Biochemist: The target is a response regulator receiver domain-containing protein from Fulvimarina manganoxydans: MTQTKRLGVLVVESDPLLLLFASDAAADAGLIPYEARDSARALQILNQDERDDLGTIFVDTDLAERADGMDLAWTVHRLRPDIRIVVTSAGRTPDPKTMPPGCIYFGKPYNIYDLMSLLREAFSASAD

The starting binder is a nanobody, numbered sequentially along its chain: QVQLQESGGGLVQAGGSLRLSCAASGRISSNLVMGWFRQAPGKEREFVTAISMSSGRTNYADSVKGRFTISRDNAKNTAYLQMNSLKPEDTAVYYCAGNGYDPDNENRIITYWGQGTQVTVSS

In silico complex, binder last:
Amino acid sequence: MTQTKRLGVLVVESDPLLLLFASDAAADAGLIPYEARDSARALQILNQDERDDLGTIFVDTDLAERADGMDLAWTVHRLRPDIRIVVTSAGRTPDPKTMPPGCIYFGKPYNIYDLMSLLREAFSASAD
Amino acid sequence: QVQLQESGGGLVQAGGSLRLSCAASGRISSNLVMGWFRQAPGKEREFVTAISMSSGRTNYADSVKGRFTISRDNAKNTAYLQMNSLKPEDTAVYYCAGNGYDPDNENRIITYWGQGTQVTVSS
Repeated sequence: MTQTKRLGVLVVESDPLLLLFASDAAADAGLIPYEARDSARALQILNQDERDDLGTIFVDTDLAERADGMDLAWTVHRLRPDIRIVVTSAGRTPDPKTMPPGCIYFGKPYNIYDLMSLLREAFSASAD
Repeated sequence: QVQLQESGGGLVQAGGSLRLSCAASGRISSNLVMGWFRQAPGKEREFVTAISMSSGRTNYADSVKGRFTISRDNAKNTAYLQMNSLKPEDTAVYYCAGNGYDPDNENRIITYWGQGTQVTVSS
């Protein structure tokens, strides 16, 4: 039997307006957003995903507790390699060597259409 | 491109209620997010609450959960903040804010700010 497609997108963003904006983009792309404003909440959601609902994580590397977003991305890469990782940040593009292999970088500021397209592509890749 | 018209502030006794309104006009995006931030004297501006105008999803700061309710009226492009059980520490200038995209600038996300309205809660 083929594995069921995972519609869940864990959106991790400390800016509350951007968090809601990105979550709406995920919903408009036909996905199911799960929201976290920090790494601790994101880890709680990951820990509660025993049914494998999550297929994608969209994480801001500049979370309120300084660089915790990239640490979270590496934790997901190590513990859930089945989850597609998208990393967003303001400022300079991170050195690819500091990012998990195969993750996608999506810099700020971003527009709604590019974000929806990115999330659809991440879902398609993870589902197959 | 988007203008935010705020109303509803004032003076109220502790335990009382106020309702704030924020009407958006101009080039309104289908993904508009609206909300409130507040700034008390000597403090930094802090997030209060937000609502997605398209989906109705909401976020609340922990300090206002259970006391404040944000709602929307899409026909008027207006968000409402019902503030109940007000406390002296809720005293602040309340700023309506909105995120959206700008079709004239490659649909990039921008934030719009209102002028602010004073809410004063006397003990």

Where do they meet?

Structural biologist: On a largely helical face. The target's Pro16, Leu17, Leu18, Leu20, Phe21 and Ile112 form a hydrophobic patch, bordered by Asp24 and a loop carrying Pro109, Tyr110 and Asn111. All structures and binding changes here are computed, not measured in a lab.

Biochemist: The binder's Ser52, in CDR2, hydrogen-bonds to the target's Asp24. How does predicted affinity change with Ser52Arg?

Structural biologist: It falls sharply, so the starting design remains the baseline. The mutant cannot be placed reliably on the target. Arginine might seem a natural partner for aspartate, but it is probably too long for a spot where serine already reaches.

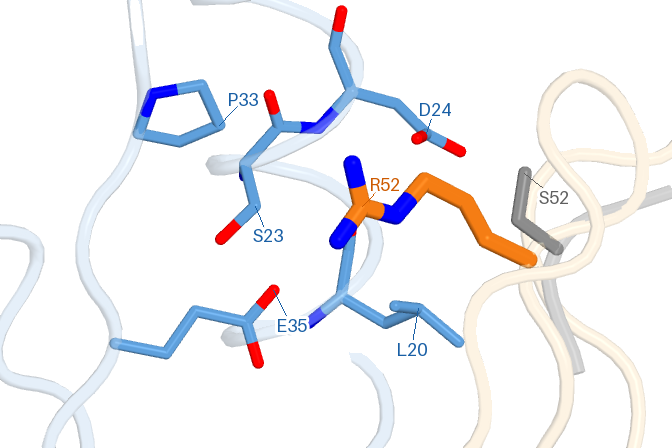
Ser52Arg overlaid on the earlier pose near Leu20, Asp24 and Glu35, with the old side chain gray, the new one orange and target residues blue. The close-ups each come from a single predicted structure, whose polar contacts are dashed; the description keeps to bonds found in a majority of the models.

Biochemist: In CDR3, Ile109 rests against the target's Leu18, Phe21 and Tyr110. Does predicted binding drop with Ile109Leu?

Structural biologist: No, it holds steady, and we keep isoleucine. Leucine retains only the Phe21 contact, but a similarly sized hydrophobic group apparently serves about as well.

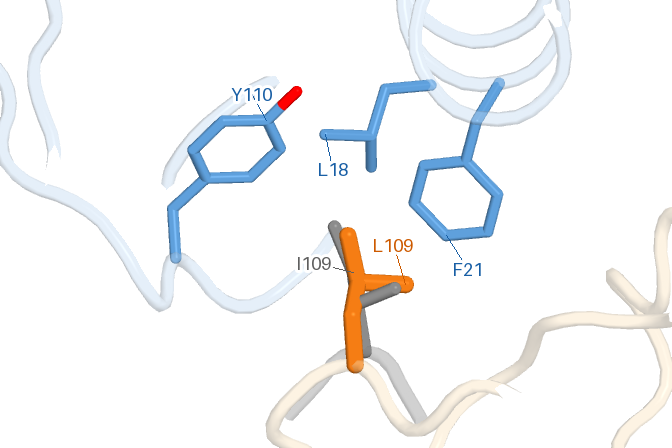
Ile109Leu with the target's Leu18, Phe21 and Tyr110.

Biochemist: Tyr101, also in CDR3, leans on the target's Ile112. Where does Tyr101Leu land relative to the baseline?

Structural biologist: On par in the predictions, so tyrosine stays. Leucine contacts Phe21 instead, and the binder's Asn107 gains a hydrogen bond to Asn111. This looks like an even trade.

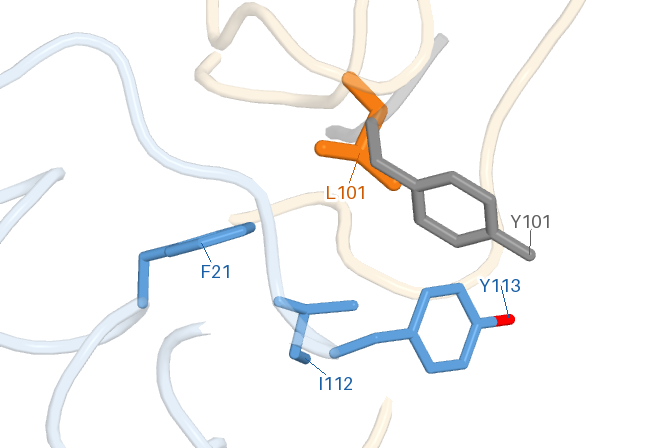
Tyr101Leu with the target's Phe21, Ile112 and Tyr113.

Biochemist: Ile51 in CDR2 only grazes the target's Leu20. Which is predicted to bind more tightly, Ile51Tyr or the baseline?

Structural biologist: The baseline. Tyrosine finds no lasting target contact, while the binder's Asn31 loses Ile112 and its Ile109 loses Tyr110. The bulky ring may disturb this design's fit indirectly.

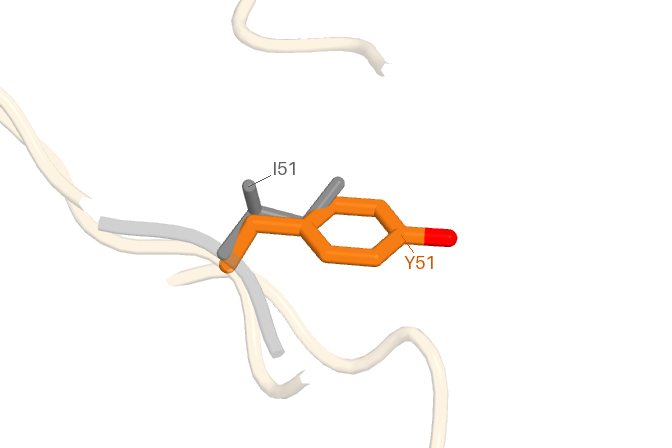
Ile51Tyr, with the old binder overlaid on the new pose and no target residue near enough to draw.

Biochemist: Back to Ile109 and its neighbors on the target, Leu18, Phe21 and Tyr110. Is binding expected to be lost with Ile109Tyr?

Structural biologist: No, the prediction is a gain, and this becomes the baseline. Tyrosine keeps those contacts, adds the target's Lys108 and Pro109, and forms a backbone-to-backbone hydrogen bond with Tyr110. The broad ring probably spans helix and loop better than isoleucine or leucine can. Elsewhere, the binder's Arg57 gains a salt bridge to Glu35, and its Tyr101 meets and hydrogen-bonds to Tyr113.

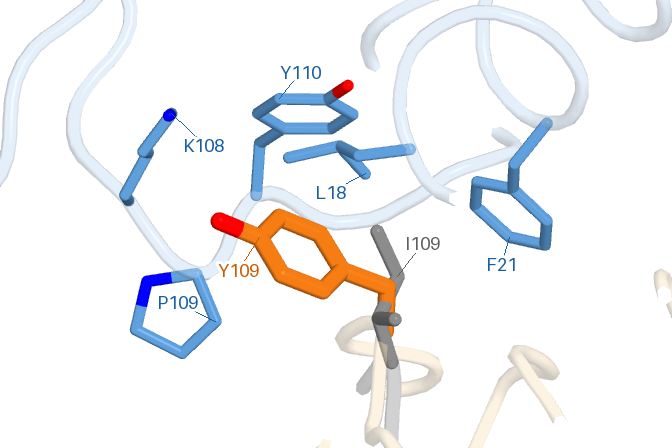
Ile109Tyr with the target's Leu18, Phe21, Lys108, Pro109 and Tyr110.

Biochemist: Gly100 in CDR3 just brushes the target's Phe21. What does Gly100Ser do to predicted affinity?

Structural biologist: It holds steady, and glycine stays. Serine is equally marginal to Phe21, so its hydroxyl seems to have little to offer.

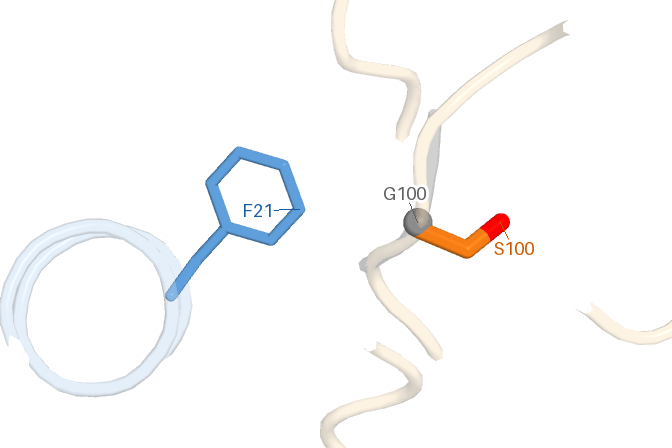
Gly100Ser beside the target's Phe21.

Biochemist: Ile51 skims the target's Leu20, and Glu106 in CDR3 hydrogen-bonds through its backbone to Asn111. Does predicted binding drop with Ile51Ser/Glu106Asp?

Structural biologist: No, it stays level, and neither is adopted. Serine still skims Leu20, and aspartate keeps the bond to Asn111. A main-chain bond can plausibly survive a shorter side chain.

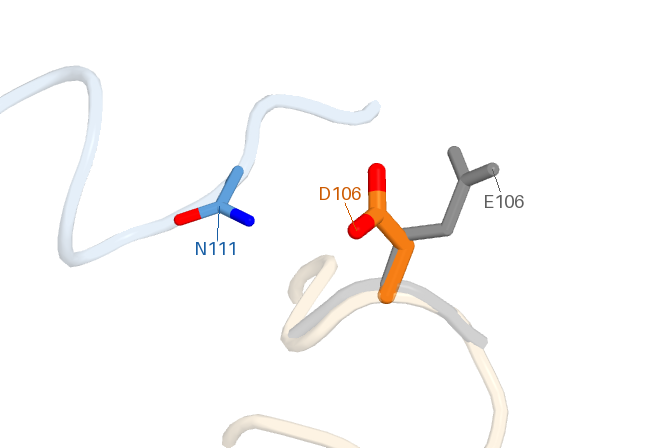
The Glu106Asp substitution beside the target's Asn111.

Biochemist: Tyr101 now touches the target's Ile112 and Tyr113, hydrogen-bonding to the latter. Where does Tyr101Phe land?

Structural biologist: Level with the baseline in predicted binding, so tyrosine remains. Phenylalanine loses the hydrogen bond but keeps both neighbors and adds Phe21. Together with the leucine mutant, that suggests hydrophobic contact matters more than the hydroxyl.

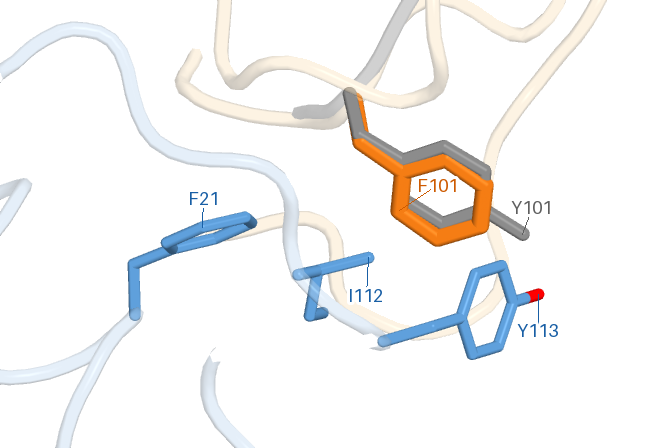
Tyr101Phe with the target's Phe21, Ile112 and Tyr113.

Biochemist: Asn31 in CDR1 contacts the target's Phe21 and Ile112 and hydrogen-bonds to Asp28. Ser54 in CDR2 hardly reaches Asp24. Which has the tighter predicted binding, Asn31Arg/Ser54Lys or the baseline?

Structural biologist: The double mutant, which becomes the baseline. Both new side chains form salt bridges with Asp28, and arginine also lies against that residue and Met116. Long, positive side chains likely suit this acidic edge, though we cannot divide the credit between them.

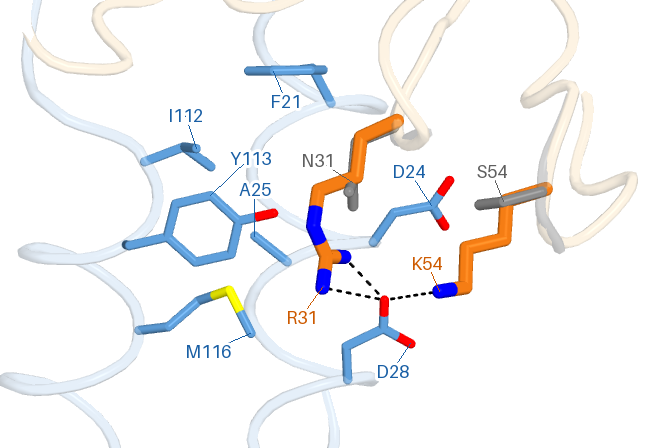
Asn31Arg/Ser54Lys with target residues including Phe21, Asp24, Asp28 and Met116.

Biochemist: Arg57 in CDR2 lies against the target's Leu20 and forms salt bridges with Asp24 and Glu35. Is predicted binding lost with Arg57Lys?

Structural biologist: No, it is preserved, though arginine stays. Lysine keeps Leu20 and Glu35, and exchanges the Asp24 bridge for a hydrogen bond to Ser23. Either positive side chain seems adequate.

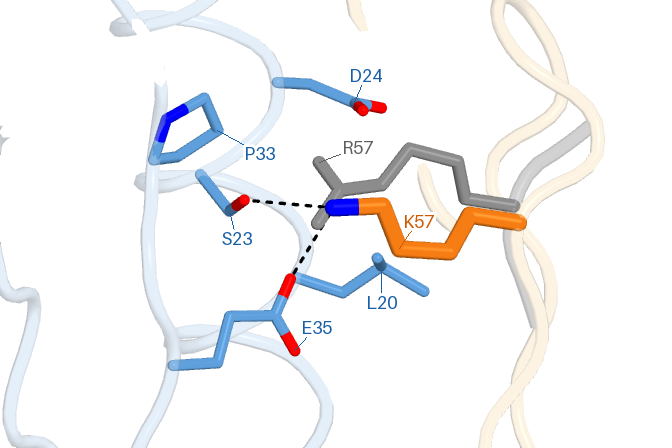
Arg57Lys with the target's Leu20, Ser23, Asp24, Pro33 and Glu35.

Biochemist: Ser30 in CDR1 is at the fringe of the target's Tyr113, and Asn99 in CDR3 sits against Leu17 and Phe21. How does predicted affinity respond to Ser30Trp/Asn99Met?

Structural biologist: It hardly moves, and the baseline stands. Tryptophan lies against Tyr113 and hydrogen-bonds to it, methionine adds Leu18, and the binder's Arg57 picks up Ser23. The contacts don't explain why these additions bring no gain.

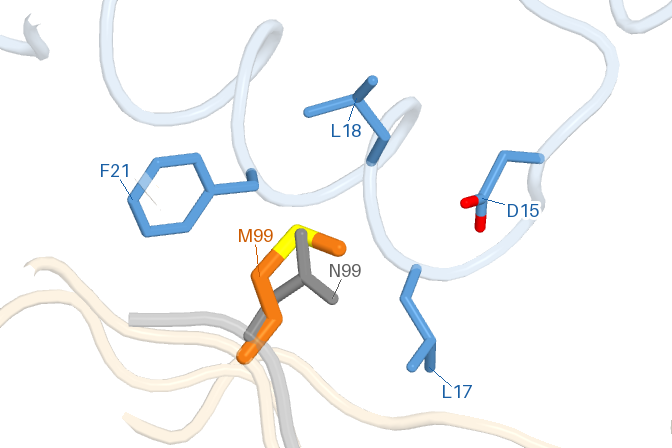
The Asn99Met substitution with the target's Asp15, Leu17, Leu18 and Phe21.

Biochemist: The binder's Tyr109 touches the target's Leu18, Phe21, Lys108, Pro109 and Tyr110. Does predicted binding drop with Tyr109Lys?

Structural biologist: Yes, steeply, so tyrosine stays. Lysine retains Leu18, Phe21 and the backbone bond to Tyr110, but no longer nestles against the loop. The binder's Arg31 trades close contact with Asp28 and Met116 for Ile112, and its Asn99 loses Phe21. Isoleucine and leucine managed without a ring, so a charge in this greasy spot, near the target's Lys108, is probably part of the cost.

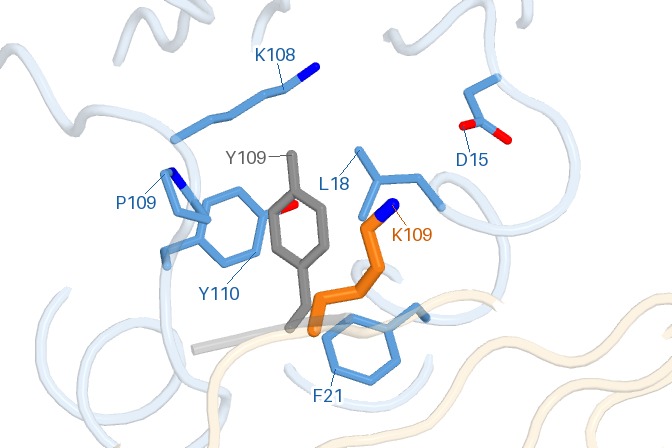
Tyr109Lys with target residues including Leu18, Phe21, Lys108, Pro109 and Tyr110.

Biochemist: Asn99 still sits against the target's Leu17 and Phe21. Where does Asn99Val land?

Structural biologist: Above the baseline in predicted binding, and it takes over. Valine touches the same two residues, but presumably suits them better than a polar amide does. Methionine brought no gain when paired with Ser30Trp, so compact shape may matter too.

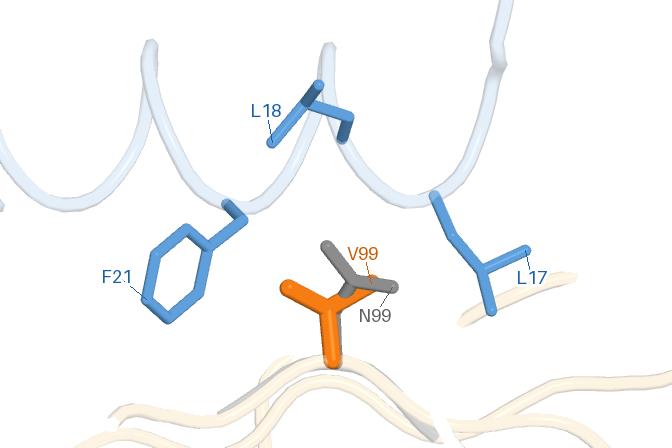
Asn99Val with the target's Leu17, Leu18 and Phe21.

Biochemist: The binder's Lys54 forms a salt bridge with the target's Asp28. Which is expected to bind more tightly, Lys54Arg or the baseline?

Structural biologist: Neither; they look equivalent, and lysine stays. Arginine makes the same bridge, suggesting that either can supply the charge.

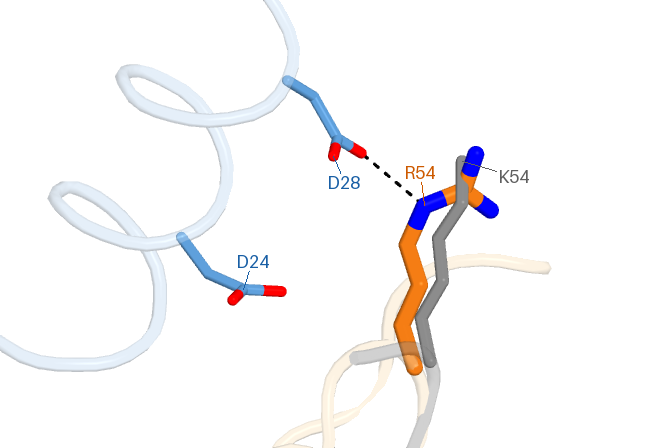
Lys54Arg with the target's Asp24 and Asp28.

Biochemist: Ile51 remains in glancing contact with the target's Leu20. Is predicted binding lost with Ile51Tyr on this baseline?

Structural biologist: No, this time it is preserved, though isoleucine stays. Tyrosine grazes Leu20, the binder's Ser52 gains contact with that residue, and its Ser30 loses a hydrogen bond to Tyr113. The earlier penalty seems to depend on the surrounding design, in a way the contacts don't settle.

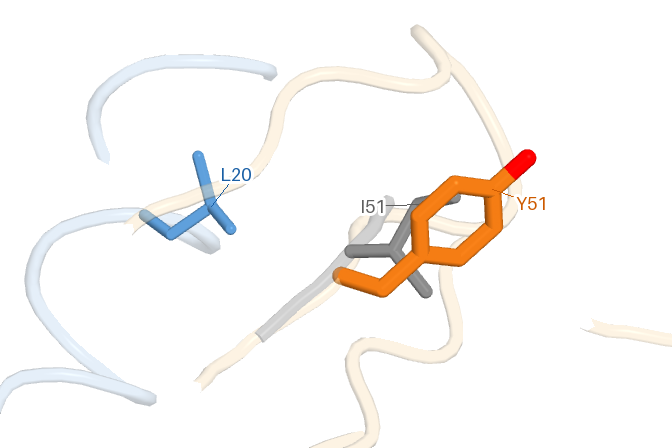
Ile51Tyr beside the target's Leu20.

Biochemist: And at that same light contact with Leu20, what happens to predicted affinity with Ile51Val?

Structural biologist: It holds steady, leaving the baseline unchanged. Valine is just as peripheral, while the binder's Tyr101 gains contact with Phe21. Position 51 appears to contribute little directly.

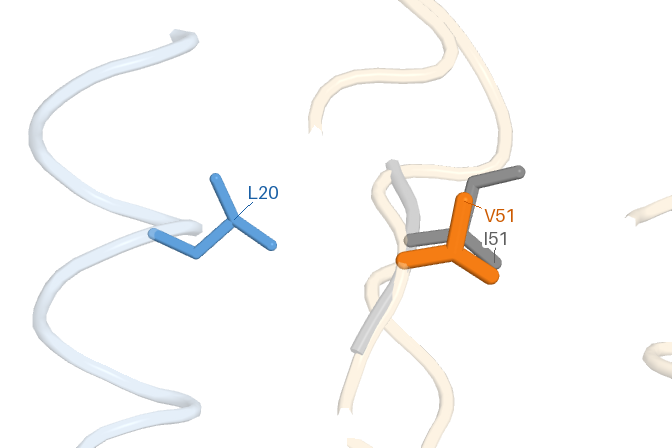
Ile51Val beside the target's Leu20.

Biochemist: Gly100 has only its faint contact with the target's Phe21. Does predicted binding drop with Gly100Asp?

Structural biologist: No, it is about the same, and glycine stays. Aspartate hardly engages Phe21, which may be why its charge is tolerated. The binder's Ser30 and Arg31 lose hydrogen bonds to Tyr113, and Arg31 loses some close contact with Asp28, without evident cost.

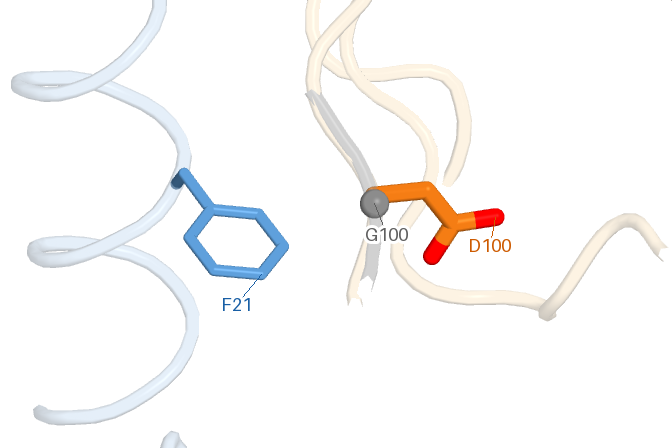
Gly100Asp beside the target's Phe21.

Biochemist: Which design comes out best overall?

Structural biologist: The one carrying Asn31Arg/Ser54Lys/Asn99Val/Ile109Tyr. Its predicted binding is far better than the starting design's, and its interface is modelled with confidence.

Its sequence is: QVQLQESGGGLVQAGGSLRLSCAASGRISSRLVMGWFRQAPGKEREFVTAISMKSGRTNYADSVKGRFTISRDNAKNTAYLQMNSLKPEDTAVYYCAGVGYDPDNENRYITYWGQGTQVTVSS

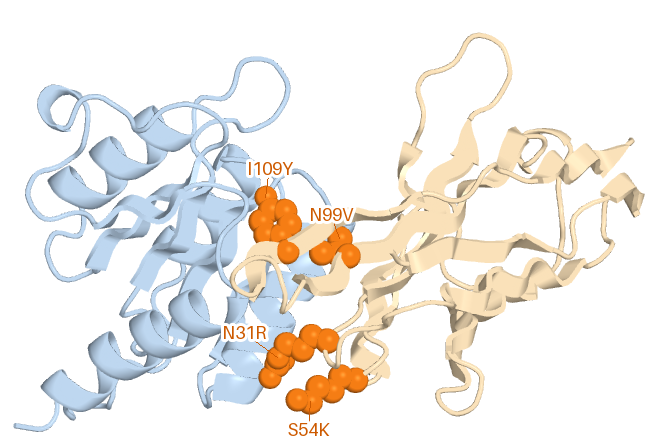
The final complex, with the target pale blue, the binder pale orange and side chains that differ from the start as orange spheres.

Biochemist: So what does this target want from a binder?

Structural biologist: The predictions favor a hydrophobic center with charged and polar partners around it. Tyrosine at binder position 109 links the target's Leu18 and Phe21 to its loop, and a compact valine at 99 covers Leu17 and Phe21. The binder's Val33, Phe37 and Phe47 also meet the hydrophobic patch, though none was varied. Position 101 accepts an aromatic residue or leucine, and the CDR3 backbone hydrogen-bonds to the target's Tyr110, Asn111 and Ile112.

Along the acidic edge, they favor positive side chains at binder positions 31 and 54, as a pair facing Asp28, and either arginine or lysine at 57 facing Glu35. The small Ser52 and Ser55 supply hydrogen bonds to Asp24.

The substitutions to avoid are arginine at 52 and lysine at 109, both with large predicted losses. Positions 51 and 100 offer no predicted gain in these mutants, and tyrosine at 51 can be costly depending on the rest of the binder.